# Reshaping a minibinder against an oxidized purine nucleoside triphosphate hydrolase

The target was an oxidized purine nucleoside triphosphate hydrolase from the FCB group of bacteria, a type of enzyme that breaks down damaged nucleotides.

Target sequence: MCIENHTTLILLVRACPCGGKQGGDPITHVLLGYKKRGFGVGKYTGIGGKIEPGETVRAAAVREMREETGVVMSVQDLVDAGHLTFYFPTRPKWSLTTRIFIGRRWQGEPTETGEIRPVWFEIDHLPFDAMWDDATYWYPYVLAHKRVRAIFTFSTDCKTVATSEIEMW

Starting minibinder, 69 residues: MELLEAMVVYSATGFKRFIEVYRDKGFYIIRVQREGSERITLFTVPNRRALRATLARVIRTVPALRDSQ

In silico complex, binder last:
Amino acid sequence: MCIENHTTLILLVRACPCGGKQGGDPITHVLLGYKKRGFGVGKYTGIGGKIEPGETVRAAAVREMREETGVVMSVQDLVDAGHLTFYFPTRPKWSLTTRIFIGRRWQGEPTETGEIRPVWFEIDHLPFDAMWDDATYWYPYVLAHKRVRAIFTFSTDCKTVATSEIEMW
Amino acid sequence: MELLEAMVVYSATGFKRFIEVYRDKGFYIIRVQREGSERITLFTVPNRRALRATLARVIRTVPALRDSQ
Repeated sequence: MCIENHTTLILLVRACPCGGKQGGDPITHVLLGYKKRGFGVGKYTGIGGKIEPGETVRAAAVREMREETGVVMSVQDLVDAGHLTFYFPTRPKWSLTTRIFIGRRWQGEPTETGEIRPVWFEIDHLPFDAMWDDATYWYPYVLAHKRVRAIFTFSTDCKTVATSEIEMW
Repeated sequence: MELLEAMVVYSATGFKRFIEVYRDKGFYIIRVQREGSERITLFTVPNRRALRATLARVIRTVPALRDSQ
């Protein structure tokens, strides 16, 4: 199955400033966006969107962050956290890939736009019931400083994960 | 989450892979990890048919099992 949609997603995080010794500082909060229109309206997701022709993955990620929230980031401040592939067998045009980044440094404050409403969540209280079903499978690992490579196949309802394969390290 | 089965599968180069099968609510989970690696692969499938198919594929990528479980 050929996938035409390639996207980015940044998770802005806050971490405990205790200077963690191993595995990085513990993440305590993550920024999600309430999607106000378009694909996935009504759900919380990380901040991102489609990669445009001629655009690098990291350039797309920081562009989408600025457009959707007003936050400015350097591409060098993105931490590669994963690569997800989503198949929708009954809606093949929905199928997509997503490159996941963690962001810890940025300029400005996230502000609401016409596209999304940004909201900070404690990582122990993520709104999974208002997120895509795959989120429960991978967010916990990425927010614990793991990298993931995963393939999700959605069921015929296009809402629940039928099968998944997740490699993490 | 309930462990249903555990097995050791040897690669052509002699490295062990640990394969565990779990049941969790309405799903089956296959956990695969090579000995000495921090990489873990989880396969989640909805039923026994999918479990059998996925497990056969996972086992097929390595030499036949040697009984160590």

The site centered on a target strand running from A162 to W169, together with the loop residue V161 and the helical residues Y137 and Y141. The binder's fourth strand lay alongside it, with binder I40, L42 and T44 making backbone hydrogen bonds to target M168, I166 and S164, respectively.

All structures and outcomes here came from computation, with no affinities measured. Each design was built on and compared with the best one so far, called the baseline.

## 1. T41S and L42M

Combining T41S and L42M in the binder's fourth strand reduced predicted binding. M42 kept the backbone hydrogen bond to target I166 but lost leucine's packing against target M168. Position 41 only grazed the target with either side chain. The lost packing may have mattered, although the two substitutions were not tested separately.

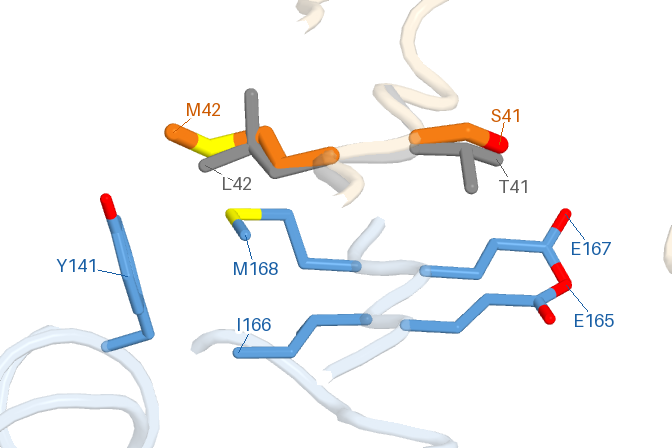
T41S and L42M near target Y141 and E165 through M168, with old side chains in gray, new ones in orange and target residues in blue. Here and below, any dashes link polar atoms that lie close in one sampled model; only those that persist from model to model count as bonds in the text.

## 2. L42I and P46M

L42I with P46M was strongly disfavored by the calculation. I42 preserved both the backbone bond to target I166 and the contact with target M168. In the following loop, M46 rested against target A162, which proline had only brushed. These contacts did not explain the large setback.

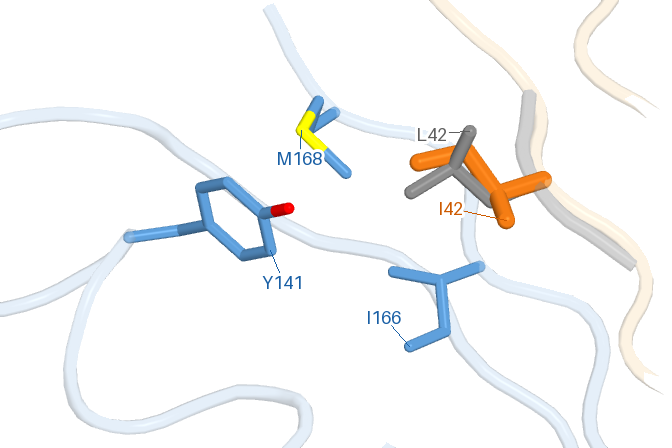
L42I beside target Y141, I166 and M168.

## 3. R39I

R39I was computed to be highly unfavorable. From the loop before the fourth strand, the binder's arginine had formed a salt bridge with target E167 and lain against target W169, despite the nearby positive charge of target R149. With isoleucine, the binder could not be placed reliably. A short, uncharged side chain probably could not replace those interactions.

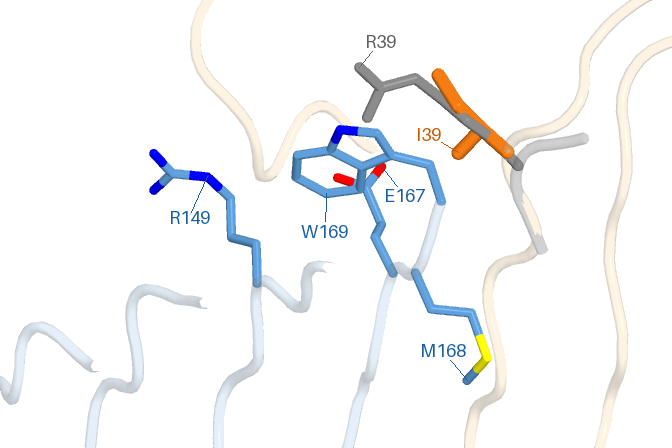
R39I with target R149, E167, M168 and W169.

## 4. R39W

R39W also sharply reduced predicted binding, leaving the binder's position uncertain. Tryptophan could in principle stack against target W169, but it could not recreate the salt bridge to target E167. Together with R39I, this suggested that hydrophobic surface was no substitute for arginine's charge and reach.

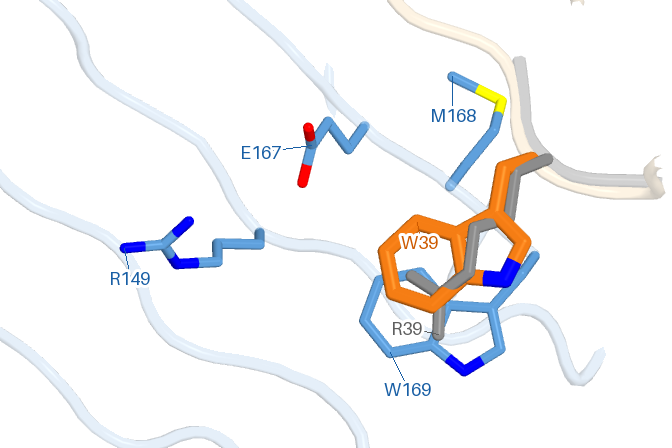
R39W with target R149, E167, M168 and W169.

## 5. S68T

With S68T, predicted binding was essentially unchanged. Neither side chain made a lasting target contact from this loop at the binder's C-terminus, so the extra methyl group apparently had little to act on. The baseline kept serine.

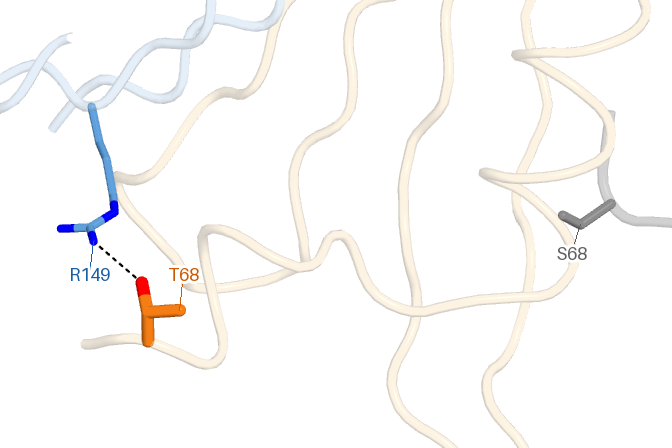
S68T and target R149, with the old binder superimposed on the new pose.

## 6. K25R

The calculation was indifferent to K25R. The substitution conserved a positive charge in a binder loop, and neither residue consistently engaged the target. It was not carried forward.

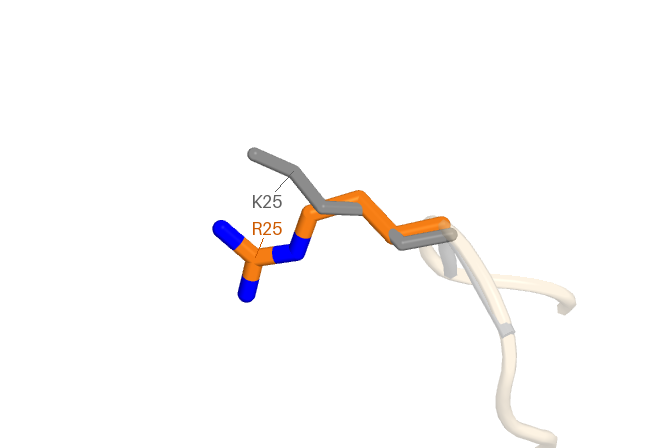
K25R, with no target residue near enough to show.

## 7. F43W

F43W, in the fourth strand, was computed to be unfavorable. Phenylalanine had packed against target E165, and tryptophan retained that contact while adding a hydrogen bond to the same residue. The larger ring may have fitted less comfortably, but the contacts revealed no clear cause. An extra hydrogen bond did not guarantee a better design.

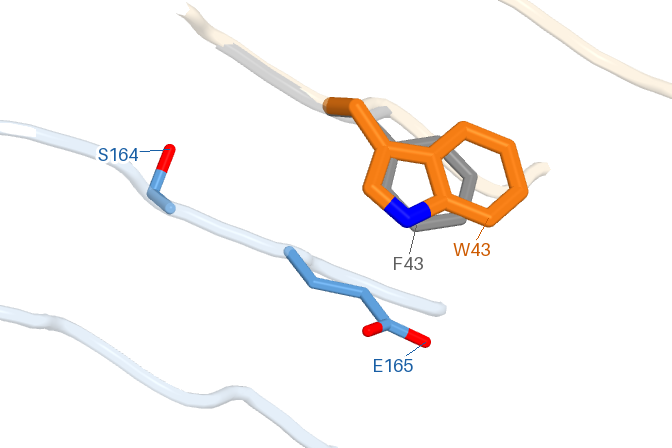
F43W next to target S164 and E165.

## 8. E38Y and L42F

Predicted binding was reduced by E38Y plus L42F. The binder's loop glutamate had only skimmed target M168 and W169, whereas Y38 packed against W169. F42 maintained leucine's backbone bond and its contact with target M168. Added aromatic bulk brought no net benefit, and neither substitution could be singled out as the cause.

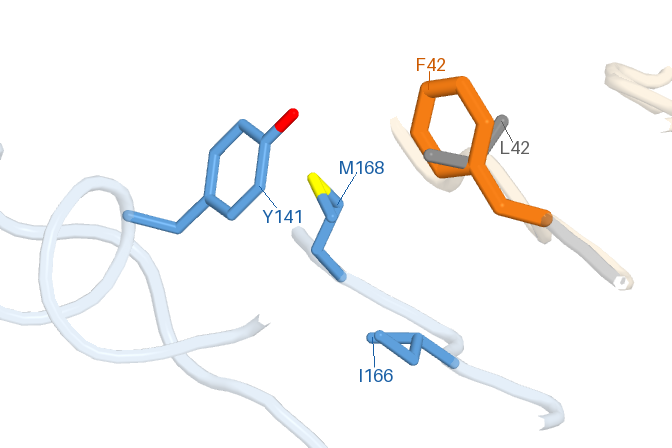
L42F among target Y141, I166 and M168.

## 9. M1P and A50M

M1P together with A50M was favored by the calculation, and both entered the baseline. Binder position 1 had no stable target contact before or after. In the binder's helix, however, M50 reached target T163, which the small alanine had not engaged. That new packing was the likelier source of the gain, though A50M was not tested alone.

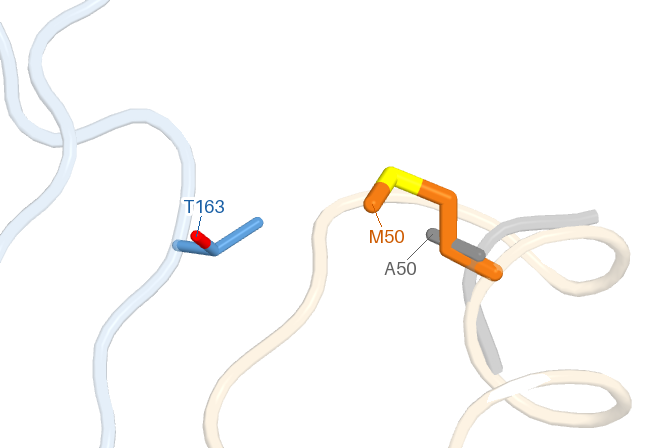
A50M and target T163.

## 10. T44Y

T44Y greatly reduced predicted binding relative to the new baseline. In the fourth strand, threonine had packed against target Y137 and made a hydrogen bond to target S164 in addition to their backbone pairing. Tyrosine kept the packing and pairing and also reached target I166, but the additional bond disappeared. The position seemed to suit a compact residue with its hydroxyl close to the backbone.

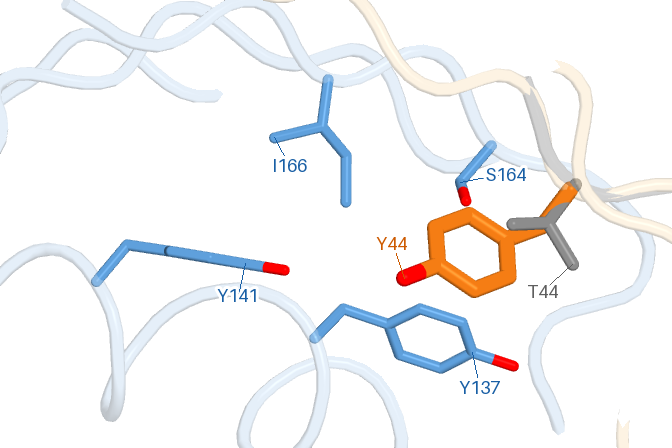
T44Y with target Y137, Y141, S164 and I166.

## 11. I40Y and P46D

The pair I40Y and P46D was computed to be very unfavorable. Binder I40 had paired with the backbone of target M168, while P46 lightly touched target A162 and T163. The new design had no dependable bound arrangement. Either a bulky ring on the strand or a charged, more flexible loop could have been responsible.

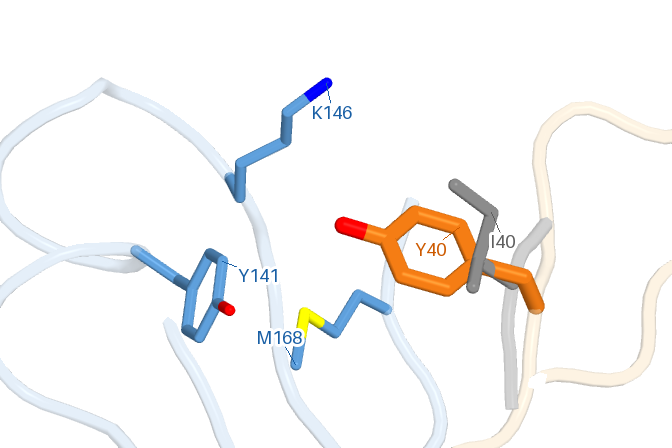
I40Y near target Y141, K146 and M168.

## 12. R39H and P46F

The calculation heavily disfavored R39H with P46F and yielded no trustworthy placement. Histidine is shorter than arginine and mostly neutral, so it was unlikely to sustain the salt bridge to target E167. This matched the earlier substitutions at binder position 39, although replacing the loop proline may also have contributed.

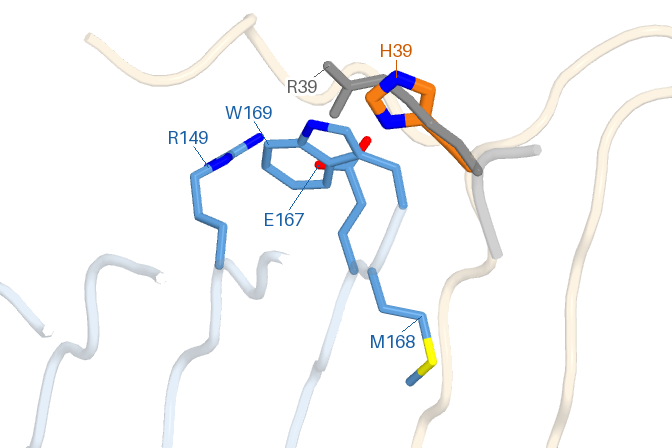
R39H with target R149, E167, M168 and W169.

## 13. I40N

I40N alone caused a large reduction in predicted binding. The backbone bond to target M168 survived, but elsewhere binder M50 lost its packing against target T163. Isoleucine is hydrophobic and well suited to strands, so polar asparagine may have altered how the binder sat, with effects beyond the substituted site.

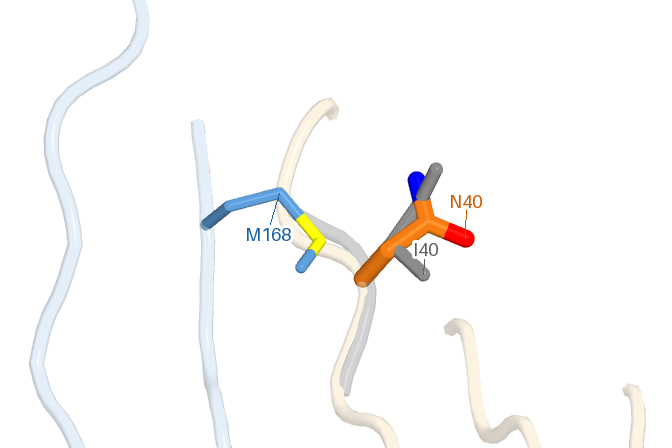
I40N beside target M168.

## 14. E20K and P63R

E20K and P63R improved predicted binding, and both were carried forward. Position 20 lay in the binder's second strand and position 63 in its helix, and neither had a persistent target contact in either design. Direct contacts therefore offered no explanation. A more positive overall charge, or the removal of a proline from the helix, might have helped.

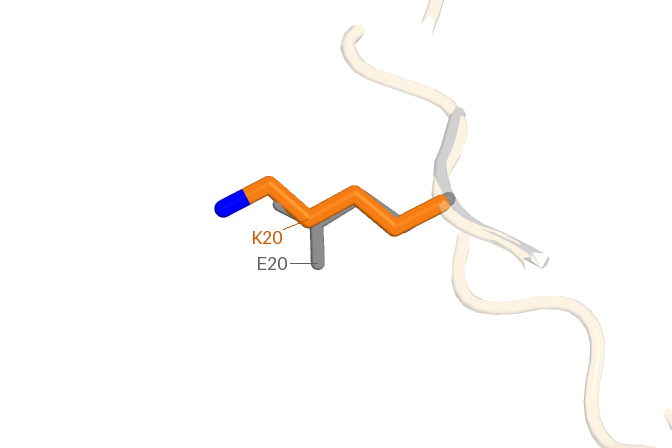
E20K, with no target residue close enough to appear.

## 15. E38W and M50H

E38W combined with M50H was strongly disfavored by the calculation. Binder E38 had been marginal to the interface, while M50 had leaned on target T163. After the substitutions, the bound position was uncertain. Losing methionine's flexible packing was one plausible cause, and adding a large ring to the loop was another.

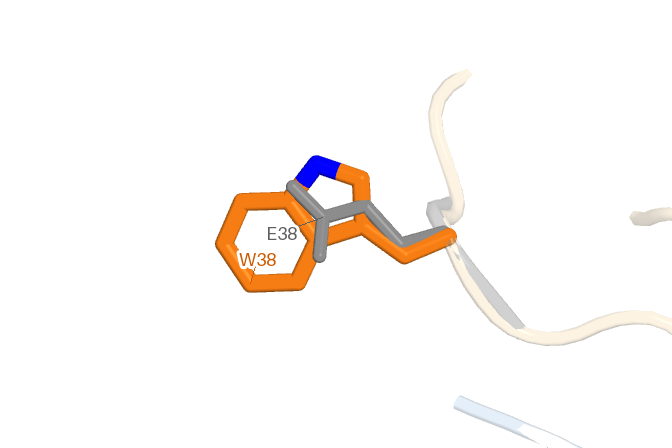
E38W, with no target residue within drawing range.

## 16. F27M

F27M was computed to be favorable and joined the baseline. In the binder's third strand, phenylalanine had made no sustained target contact, whereas methionine lightly touched target Y137, V161 and A162. Its flexible chain may have fitted this edge of the site better, though such faint contacts were thin evidence.

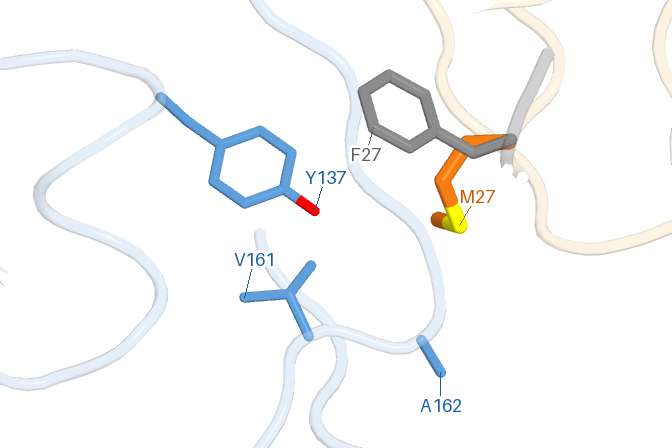
F27M near target Y137, V161 and A162.

## The resulting binder

Design 16 was the best overall, carrying M1P, E20K, F27M, A50M and P63R. Its predicted binding was greatly improved over the starting design, and its interface was modelled with confidence.

Final sequence: PELLEAMVVYSATGFKRFIKVYRDKGMYIIRVQREGSERITLFTVPNRRMLRATLARVIRTVRALRDSQ

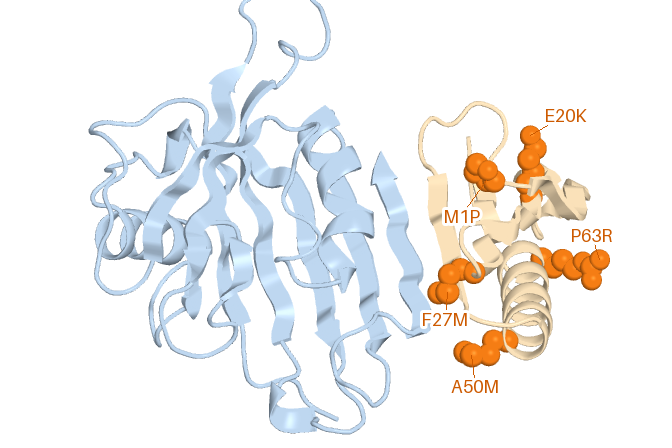
The final complex, with the target in pale blue, the binder in pale orange and side chains that differ from the start as orange spheres.

## What this target wants from a binder

The predictions favored a binder strand paired through positions 40, 42 and 44 with target M168, I166 and S164. The preferred side chains were hydrophobic isoleucine at 40, leucine at 42 against target M168, phenylalanine at 43 against target E165, and a small, hydrogen-bonding threonine at 44. Just before the strand, they favored a long, positive arginine at 39 to engage target E167 and W169.

The computed gains came from around this core: flexible methionine at 27, methionine at 50 reaching target T163 (introduced with M1P), and the E20K and P63R pair.

The predictions argued against removing arginine from 39, putting polar asparagine at 40, or enlarging 43 or 44. Replacements of binder E38, L42 and P46 also appeared only in disfavored designs, but always alongside another substitution, so the case for keeping each was less certain.